# Reshaping a nanobody against a Thermus heavy-metal-associated domain

The target is a heavy-metal-associated domain-containing protein from Thermus, and the binder is a 118-residue nanobody. None of these designs has been made or assayed; structures and binding effects alike are computed.

Target sequence: MNRVLIGIRGEPTPEGMERILKALRDLEGTSQVQATGPAQVLVEYDPQVLTVMDLLRTIREQGFLAGML

Starting nanobody: QVQLQESGGGLVQAGGSLRLSCAASGSTSSIVVSGWYRQAPGKEREFVAAISFGGRTNYADSVKGRFTISRDNAKNTVYLQMNSLKPEDTAVYYCAVDYDDSVIPVYWGQGTQVTVSS

Computed backbone of the complex, before any changes:
């Protein structure tokens, strides 16, 4: 398992963060997805299944700008 | 390399409206999300609104119901319609984008000043 800290550019609303977390948790290959701050998400994932780009794409498809911290 | 050009800022009375535009050009990569941010003097840059390529939108609570983000795919342009403006909306407004191949966020525009007088 790999871990990555992802920053959301700009603080999402609670509803927005909930959509991000749900979208990441629904991916095959994530094992832990946590909001670690108002604009930060920690993701544990299987690097044989997912890349960081897959995680970022998932967040961006929800309408958020994001990047690896 | 992407070039972002913001326009539409200016001075407006409280209760008035402005429409900001952000035209993107020059990249071979696909833009997958576009957004607006603002920075008032002495404050951190804060999120205003964003729109994904598929049309999903997000807004800061402080602007919900007053601001609308949209895009024109044919013109590769994103807009921010700002209604019911308040003095608290006074800031430099920046356009930003993420590409489908970007790990590090984000190219910024130069910014456009919005000033709302009481």
């Amino acid at each position: 398992m790999n871990r990555v800290l992802i920053g959301i550019r700009g603080e999402p609303t609670p509803e927005g963060m909930e959509r991000i977390l749900k979208a990441l948790r629904d991916l095959e290959g994530t094992s832990q997805v946590q909001a670690t701050g108002p604009a930060q998400v920690l993701v544990e994932y299987d690097p044989q299944v997912l890349t960081v780009m897959d995680l970022l794409r998932t967040i961006r498809e929800q309408g958020f700008l994001a990047g690896m911290l | 390399q992407v070039q972002l050009q913001e326009s539409g800022g200016g001075l407006v009375q409280a209760g008035g409206s402005l429409r900001l535009s952000c035209a993107a050009s020059g990249s071979t990569s696909s833009i997958v999300v576009s957004g607006w941010y603002r920075q008032a003097p002495g404050k951190e840059r804060e999120f205003v609104a964003a729109i994904s390529f598929g049309g999903r939108t997000n807004y800061a609570d402080s602007v919900k119901g007053r601001f609308t983000i949209s895009r024109d795919n044919a013109k590769n342009t994103v807009y921010l319609q700002m209604n019911s403006l308040k003095p608290e909306d006074t800031a430099v407004y920046y356009c930003a984008v993420d590409y489908d191949d970007s790990v590090i966020p984000v190219y910024w525009g130069q910014g456009t000043q919005v000033t709302v007088s009481s």

Numbering runs sequentially along each chain, without an antibody scheme.

The starting design uses its framework as well as its loops. From CDR1, V32 and V33 rest against target R60, with V33 also covering target G63, F64 and L65. In CDR2, R56 lies against target Q62, while N58 hydrogen-bonds to the target's R19 and the backbone of its Q62 and G63.

In CDR3, D98 forms a salt bridge with target R60, and V103 pairs backbone to backbone with target M68. The nanobody's Y37, P105, V106 and W108 gather around target R9.

## Step 1: P105R

Once P105R is adopted, the nanobody is predicted to bind more tightly. The CDR3 proline lies against target R9 and G67, whereas the arginine finds no lasting partner. Elsewhere, binder R56 gains a hydrogen bond to target Q62. The local contacts don't explain the gain, though removing proline's backbone constraint may let the loop settle differently. This becomes the running best.

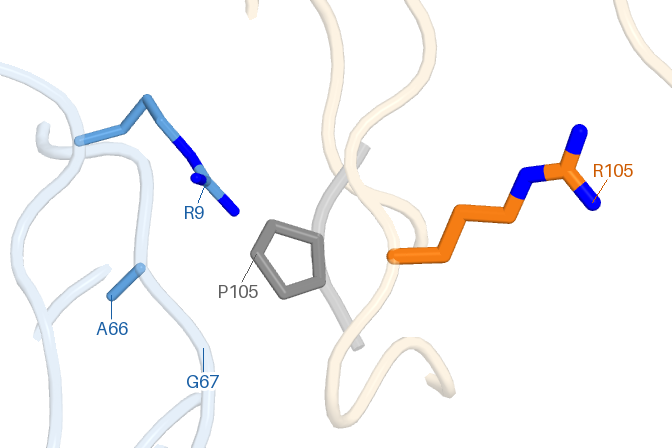
P105R beside target R9, A66 and G67, with the old side chain gray, the new one orange and target residues blue. Each close-up shows one of several predicted models, with close polar atoms joined by dashes; the text counts only contacts that most of the models share.

## Step 2: Y99I and V103L

Engineered into the running best, Y99I and V103L tighten the modelled binding. Position 99 gives up its backbone hydrogen bond to target R60. L103 keeps the backbone pairing with target M68, and where valine leans on that methionine, leucine reaches the target's helical V52, M53 and L56. Binder D98 also gains a salt bridge to target R9.

Better coverage of the hydrophobic patch is a plausible cause, but the mutations aren't separated here. Both carry forward.

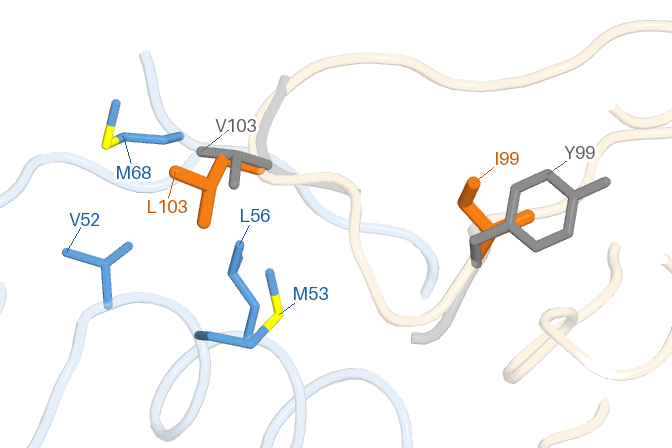
V103L and Y99I with target V52, M53, L56 and M68.

## Step 3: S52W and V97W

Given S52W and V97W, predicted binding drops sharply. In the running best, S52 sits against target E61 and hydrogen-bonds to its backbone, while V97 grazes target L65. The variant has no reliable placement on the target. Either tryptophan may be too bulky, and neither is kept.

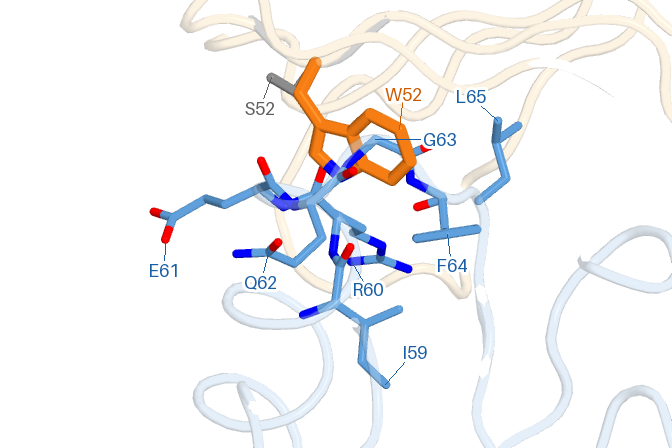
S52W, overlaid on the earlier design's pose, with target residues I59 through L65.

## Step 4: L103W and I104E

The nanobody bearing L103W and I104E is expected to stick worse than the running best. Both positions keep their backbone hydrogen bonds, and binder D101 gains a salt bridge to target R57. However, W103 lies on target M53 and M68, abandoning leucine's contacts with target V52 and L56. The indole may fit that patch poorly, or a charge at 104 may be costly. We drop both.

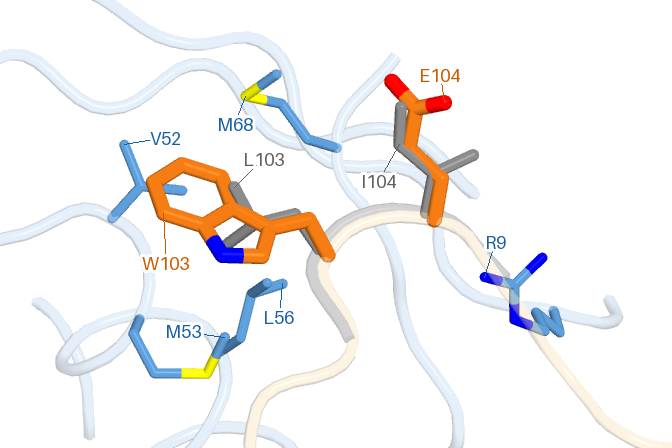
L103W and I104E with target R9, V52, M53, L56 and M68.

## Step 5: R56Y and N58H

After R56Y and N58H, the binder shows a large loss in computed affinity. R56 lies along target Q62 and hydrogen-bonds to it, whereas tyrosine only skims that region. Histidine at 58 still meets target F64, as asparagine does. Losing arginine's long, flexible donor could explain the result, although the histidine may contribute. The running best stands.

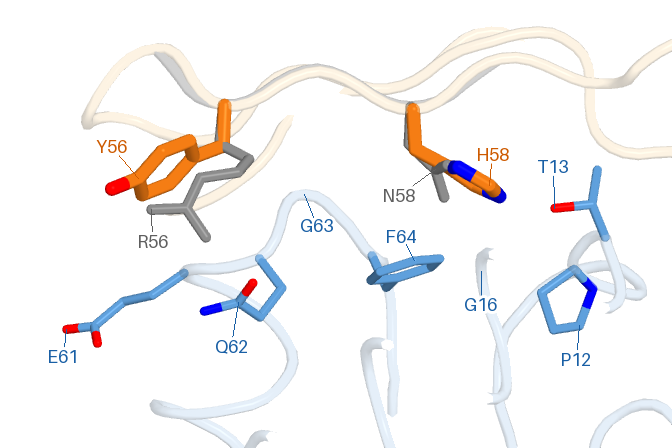
R56Y and N58H near target T13 and E61 through F64.

## Step 6: V33W and N58W

With V33W and N58W in place, the nanobody is predicted to bind far more loosely. V33 nestles against target R60, G63, F64 and L65, and N58 also meets target F64. These close-fitting sites probably cannot take two indoles, but the variant yields no trustworthy complex to inspect. It is set aside.

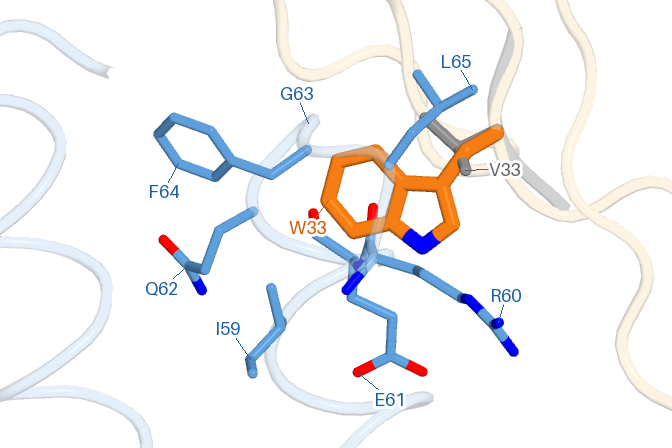
V33W, overlaid on the earlier design's pose, with target residues I59 through L65.

## Step 7: I99L and L103F

Introducing I99L and L103F roughly preserves modelled binding. Either side chain at 99 only brushes target R60. F103 retains target V52, M53 and the backbone pairing, trading side-chain contact with target L56 for M68. The patch appears to accept a phenyl ring about as readily as leucine. We stay with I99 and L103.

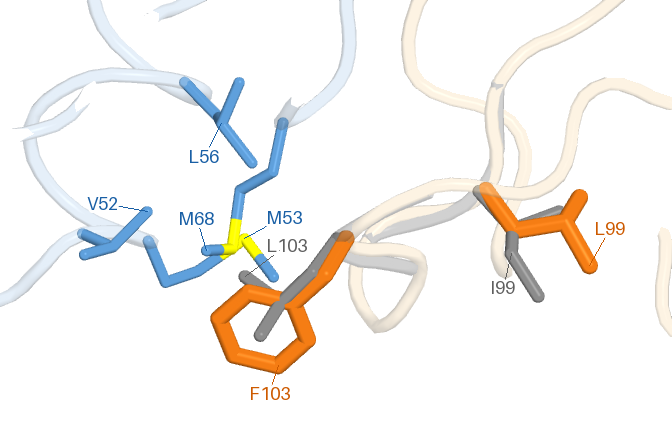
L103F and I99L with target V52, M53, L56 and M68.

## Step 8: G35I and A50Y

Computed binding, given G35I and A50Y, falls steeply. Binder G35 and A50 both lie just within reach of target L65, and A50 also grazes target G63. The variant cannot be placed with confidence. Light contact needn't mean spare room: these small residues may be what lets the surfaces approach. Both stay as they were.

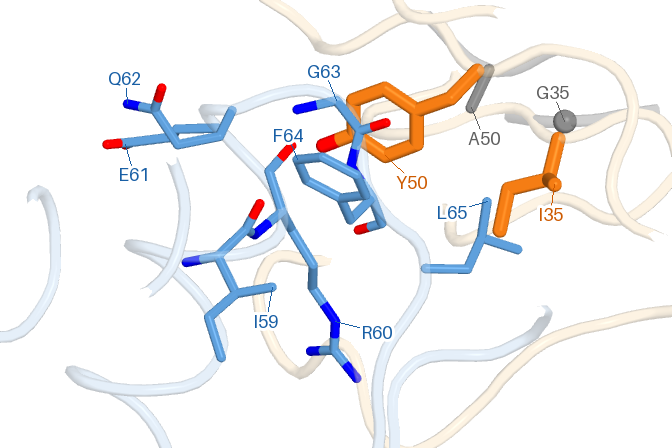
A50Y and G35I, overlaid on the earlier design's pose, with target residues I59 through L65.

## Step 9: R56Y and N58I

The binder carrying R56Y and N58I is expected to stick far worse than the running best. The original pair contacts target Q62 and F64; the variant has no dependable pose. Together with step 5, this suggests the original polar side chains suit this edge. Both variants contain R56Y, though, so position 58 can't be judged alone. Neither mutation is retained.

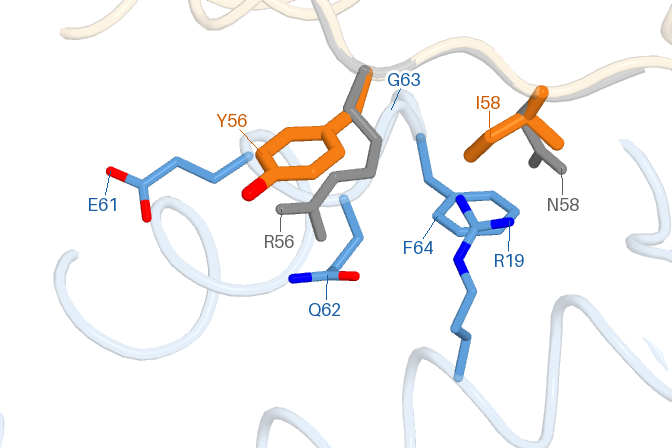
N58I and R56Y, overlaid on the earlier design's pose, with target R19 and E61 through F64.

## Step 10: Y59D and V106A

After Y59D and V106A, the binder shows a predicted gain in affinity. The contacts hardly change: position 59 still grazes target T13, and 106 still rests on target R9. Alanine might give that arginine more room, or aspartate might complement the target's arginine-rich surface from a distance. The pair enters the running best with the credit undivided.

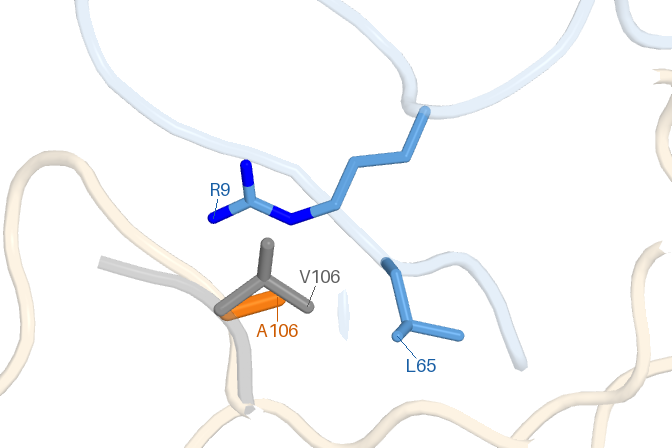
V106A beside target R9 and L65.

## Step 11: D59N

With D59N, the nanobody is modelled to bind about as before. Both residues make only glancing contact with target T13. Because this removes the charge while keeping the shape, a negative charge at 59 seems unimportant. D59 stays.

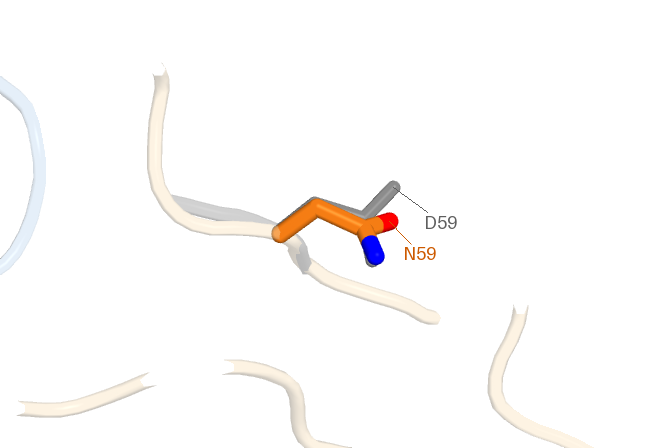
D59N, with no target residue close enough to be drawn.

## Step 12: D59E and A106N

Built into the running best, D59E and A106N loosen predicted binding. Position 59 remains at the fringe of target T13, and N106 still meets target R9. Binder L103 and I104 gain packing on target L56 and M68 respectively, but binder Y37 loses target L65. A larger, polar residue at 106 may disturb its neighbours, though E59 isn't excluded. Neither goes forward.

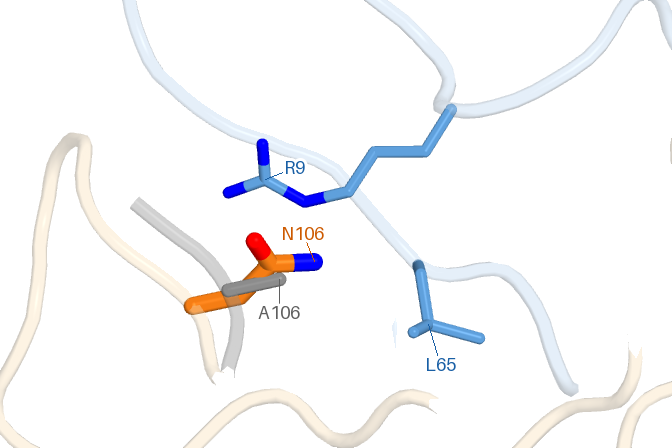
A106N beside target R9 and L65.

## Step 13: D100R

Given D100R, computed binding stays about level. The aspartate skims target M53, and the arginine skims target R60. Tolerance of a full charge reversal suggests this side chain contributes little to the interface. We keep D100.

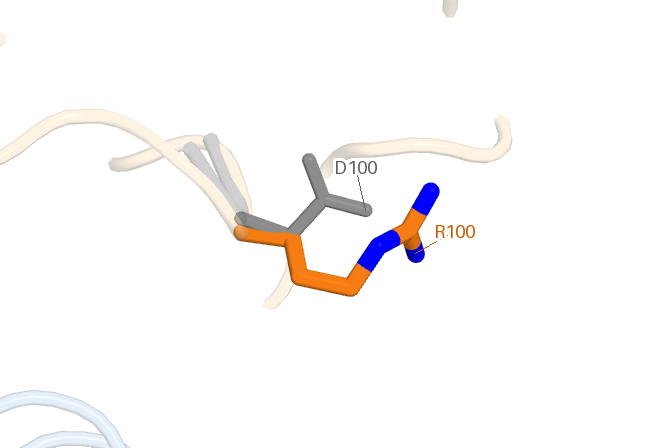
D100R, with no target residue near enough to be shown.

## Step 14: A50T and D101N

The nanobody bearing A50T and D101N is expected to stick about as well as the running best. Threonine turns alanine's faint contacts into a hydrogen bond to the target's G63 backbone and packing on its L65. Position 101 goes from brushing target M53 to hydrogen-bonding target R57, which also gains a salt bridge from binder D100.

The new polar bonds may only repay the cost of displacing water. The running best is unchanged.

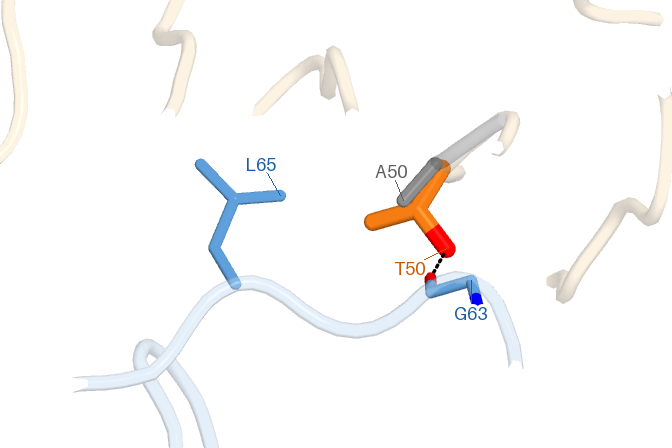
A50T beside target G63 and L65.

## Step 15: A106L

After A106L, the binder shows a large predicted loss in affinity. Leucine still contacts target R9, and the binder even adds R56 packing on target R19 and an I99 backbone hydrogen bond to target R60. Those contacts don't explain the loss, but this single mutation ties it to position 106. Crowding near target R9 would fit steps 10 and 12 too. Alanine stays.

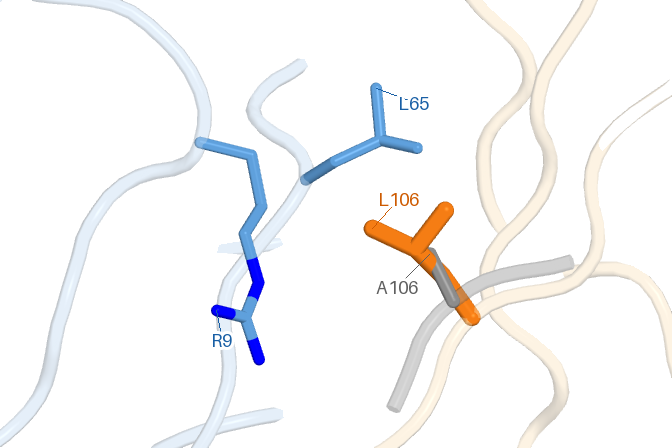
A106L beside target R9 and L65.

## Step 16: A50F

Once A50F is introduced, the nanobody is predicted to bind far more loosely. Alanine lightly touches target G63 and L65, and with phenylalanine no convincing complex emerges. Since threonine is tolerated and both aromatic variants fare badly, the likely limit is size. We retain A50.

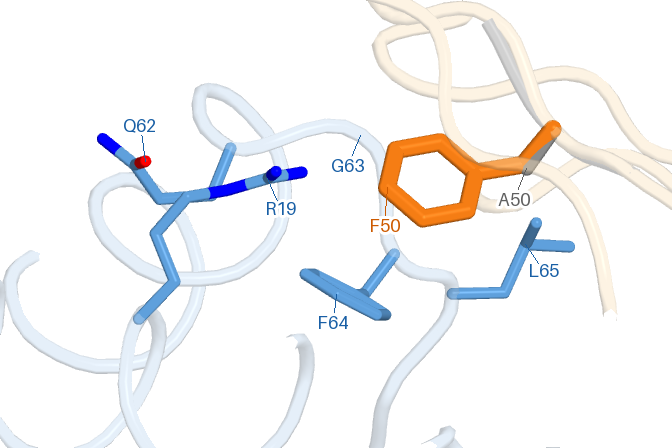
A50F, overlaid on the earlier design's pose, with target R19 and Q62 through L65.

## Step 17: I104F and A106Y

Added to the running best, I104F and A106Y greatly weaken modelled binding. Position 104 loses its backbone hydrogen bond to target R9 and instead lies against target L56 and M68. Y106 still touches target R9, and binder D100 gains a salt bridge to target R57. The rings may force CDR3 to rearrange, consistent with crowding at 106, but either could be responsible. Both are discarded.

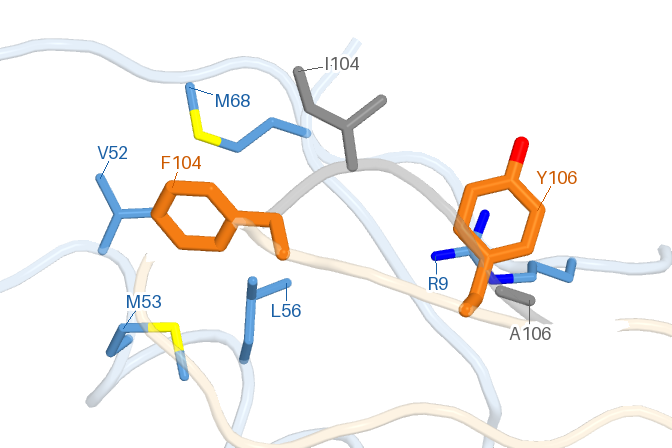
I104F and A106Y, with the old binder overlaid on the new pose, beside target R9, V52, M53, L56 and M68.

## The final design and what the target wants

The overall best is the step 10 design, carrying Y59D, Y99I, V103L, P105R and V106A. It is predicted to bind far better than the start, and its interface is modelled with confidence.

Final nanobody: QVQLQESGGGLVQAGGSLRLSCAASGSTSSIVVSGWYRQAPGKEREFVAAISFGGRTNDADSVKGRFTISRDNAKNTVYLQMNSLKPEDTAVYYCAVDIDDSLIRAYWGQGTQVTVSS

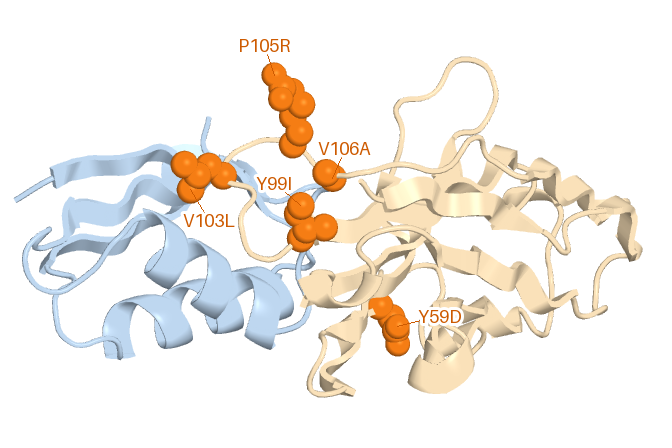
The whole final complex, with the target pale blue, the binder pale orange and side chains that differ from the start as orange spheres.

The predictions favor a binder that fits closely over the target's R60 to L65 stretch while holding its R9. The nanobody's V32 and V33 supply compact hydrophobic packing, Y37 contacts target R9 and L65, and the acidic D98 bridges target R9 and R60. Of these, only V33 is ever mutated, so their roles rest mainly on the modelled structure.

At binder 103, the predictions favor leucine, with phenylalanine apparently comparable, covering target V52 and M53 while the backbone pairs with target M68. In CDR2 they favor keeping the polar S52, R56 and N58 against target E61 through F64. In CDR3 they prefer arginine to proline at 105, and the best design retains I104 with its backbone bond to target R9. Charge at binder 59 and 100 seems to matter little.

Above all, the predictions favor small residues at binder 50 and 106: alanine at both, or threonine at 50. Avoid bulk there, and treat it with suspicion at 33, 35, 52 and 97, where the evidence comes only from paired mutations. On this surface, leaving room for a close fit appears to count for more than adding contacts.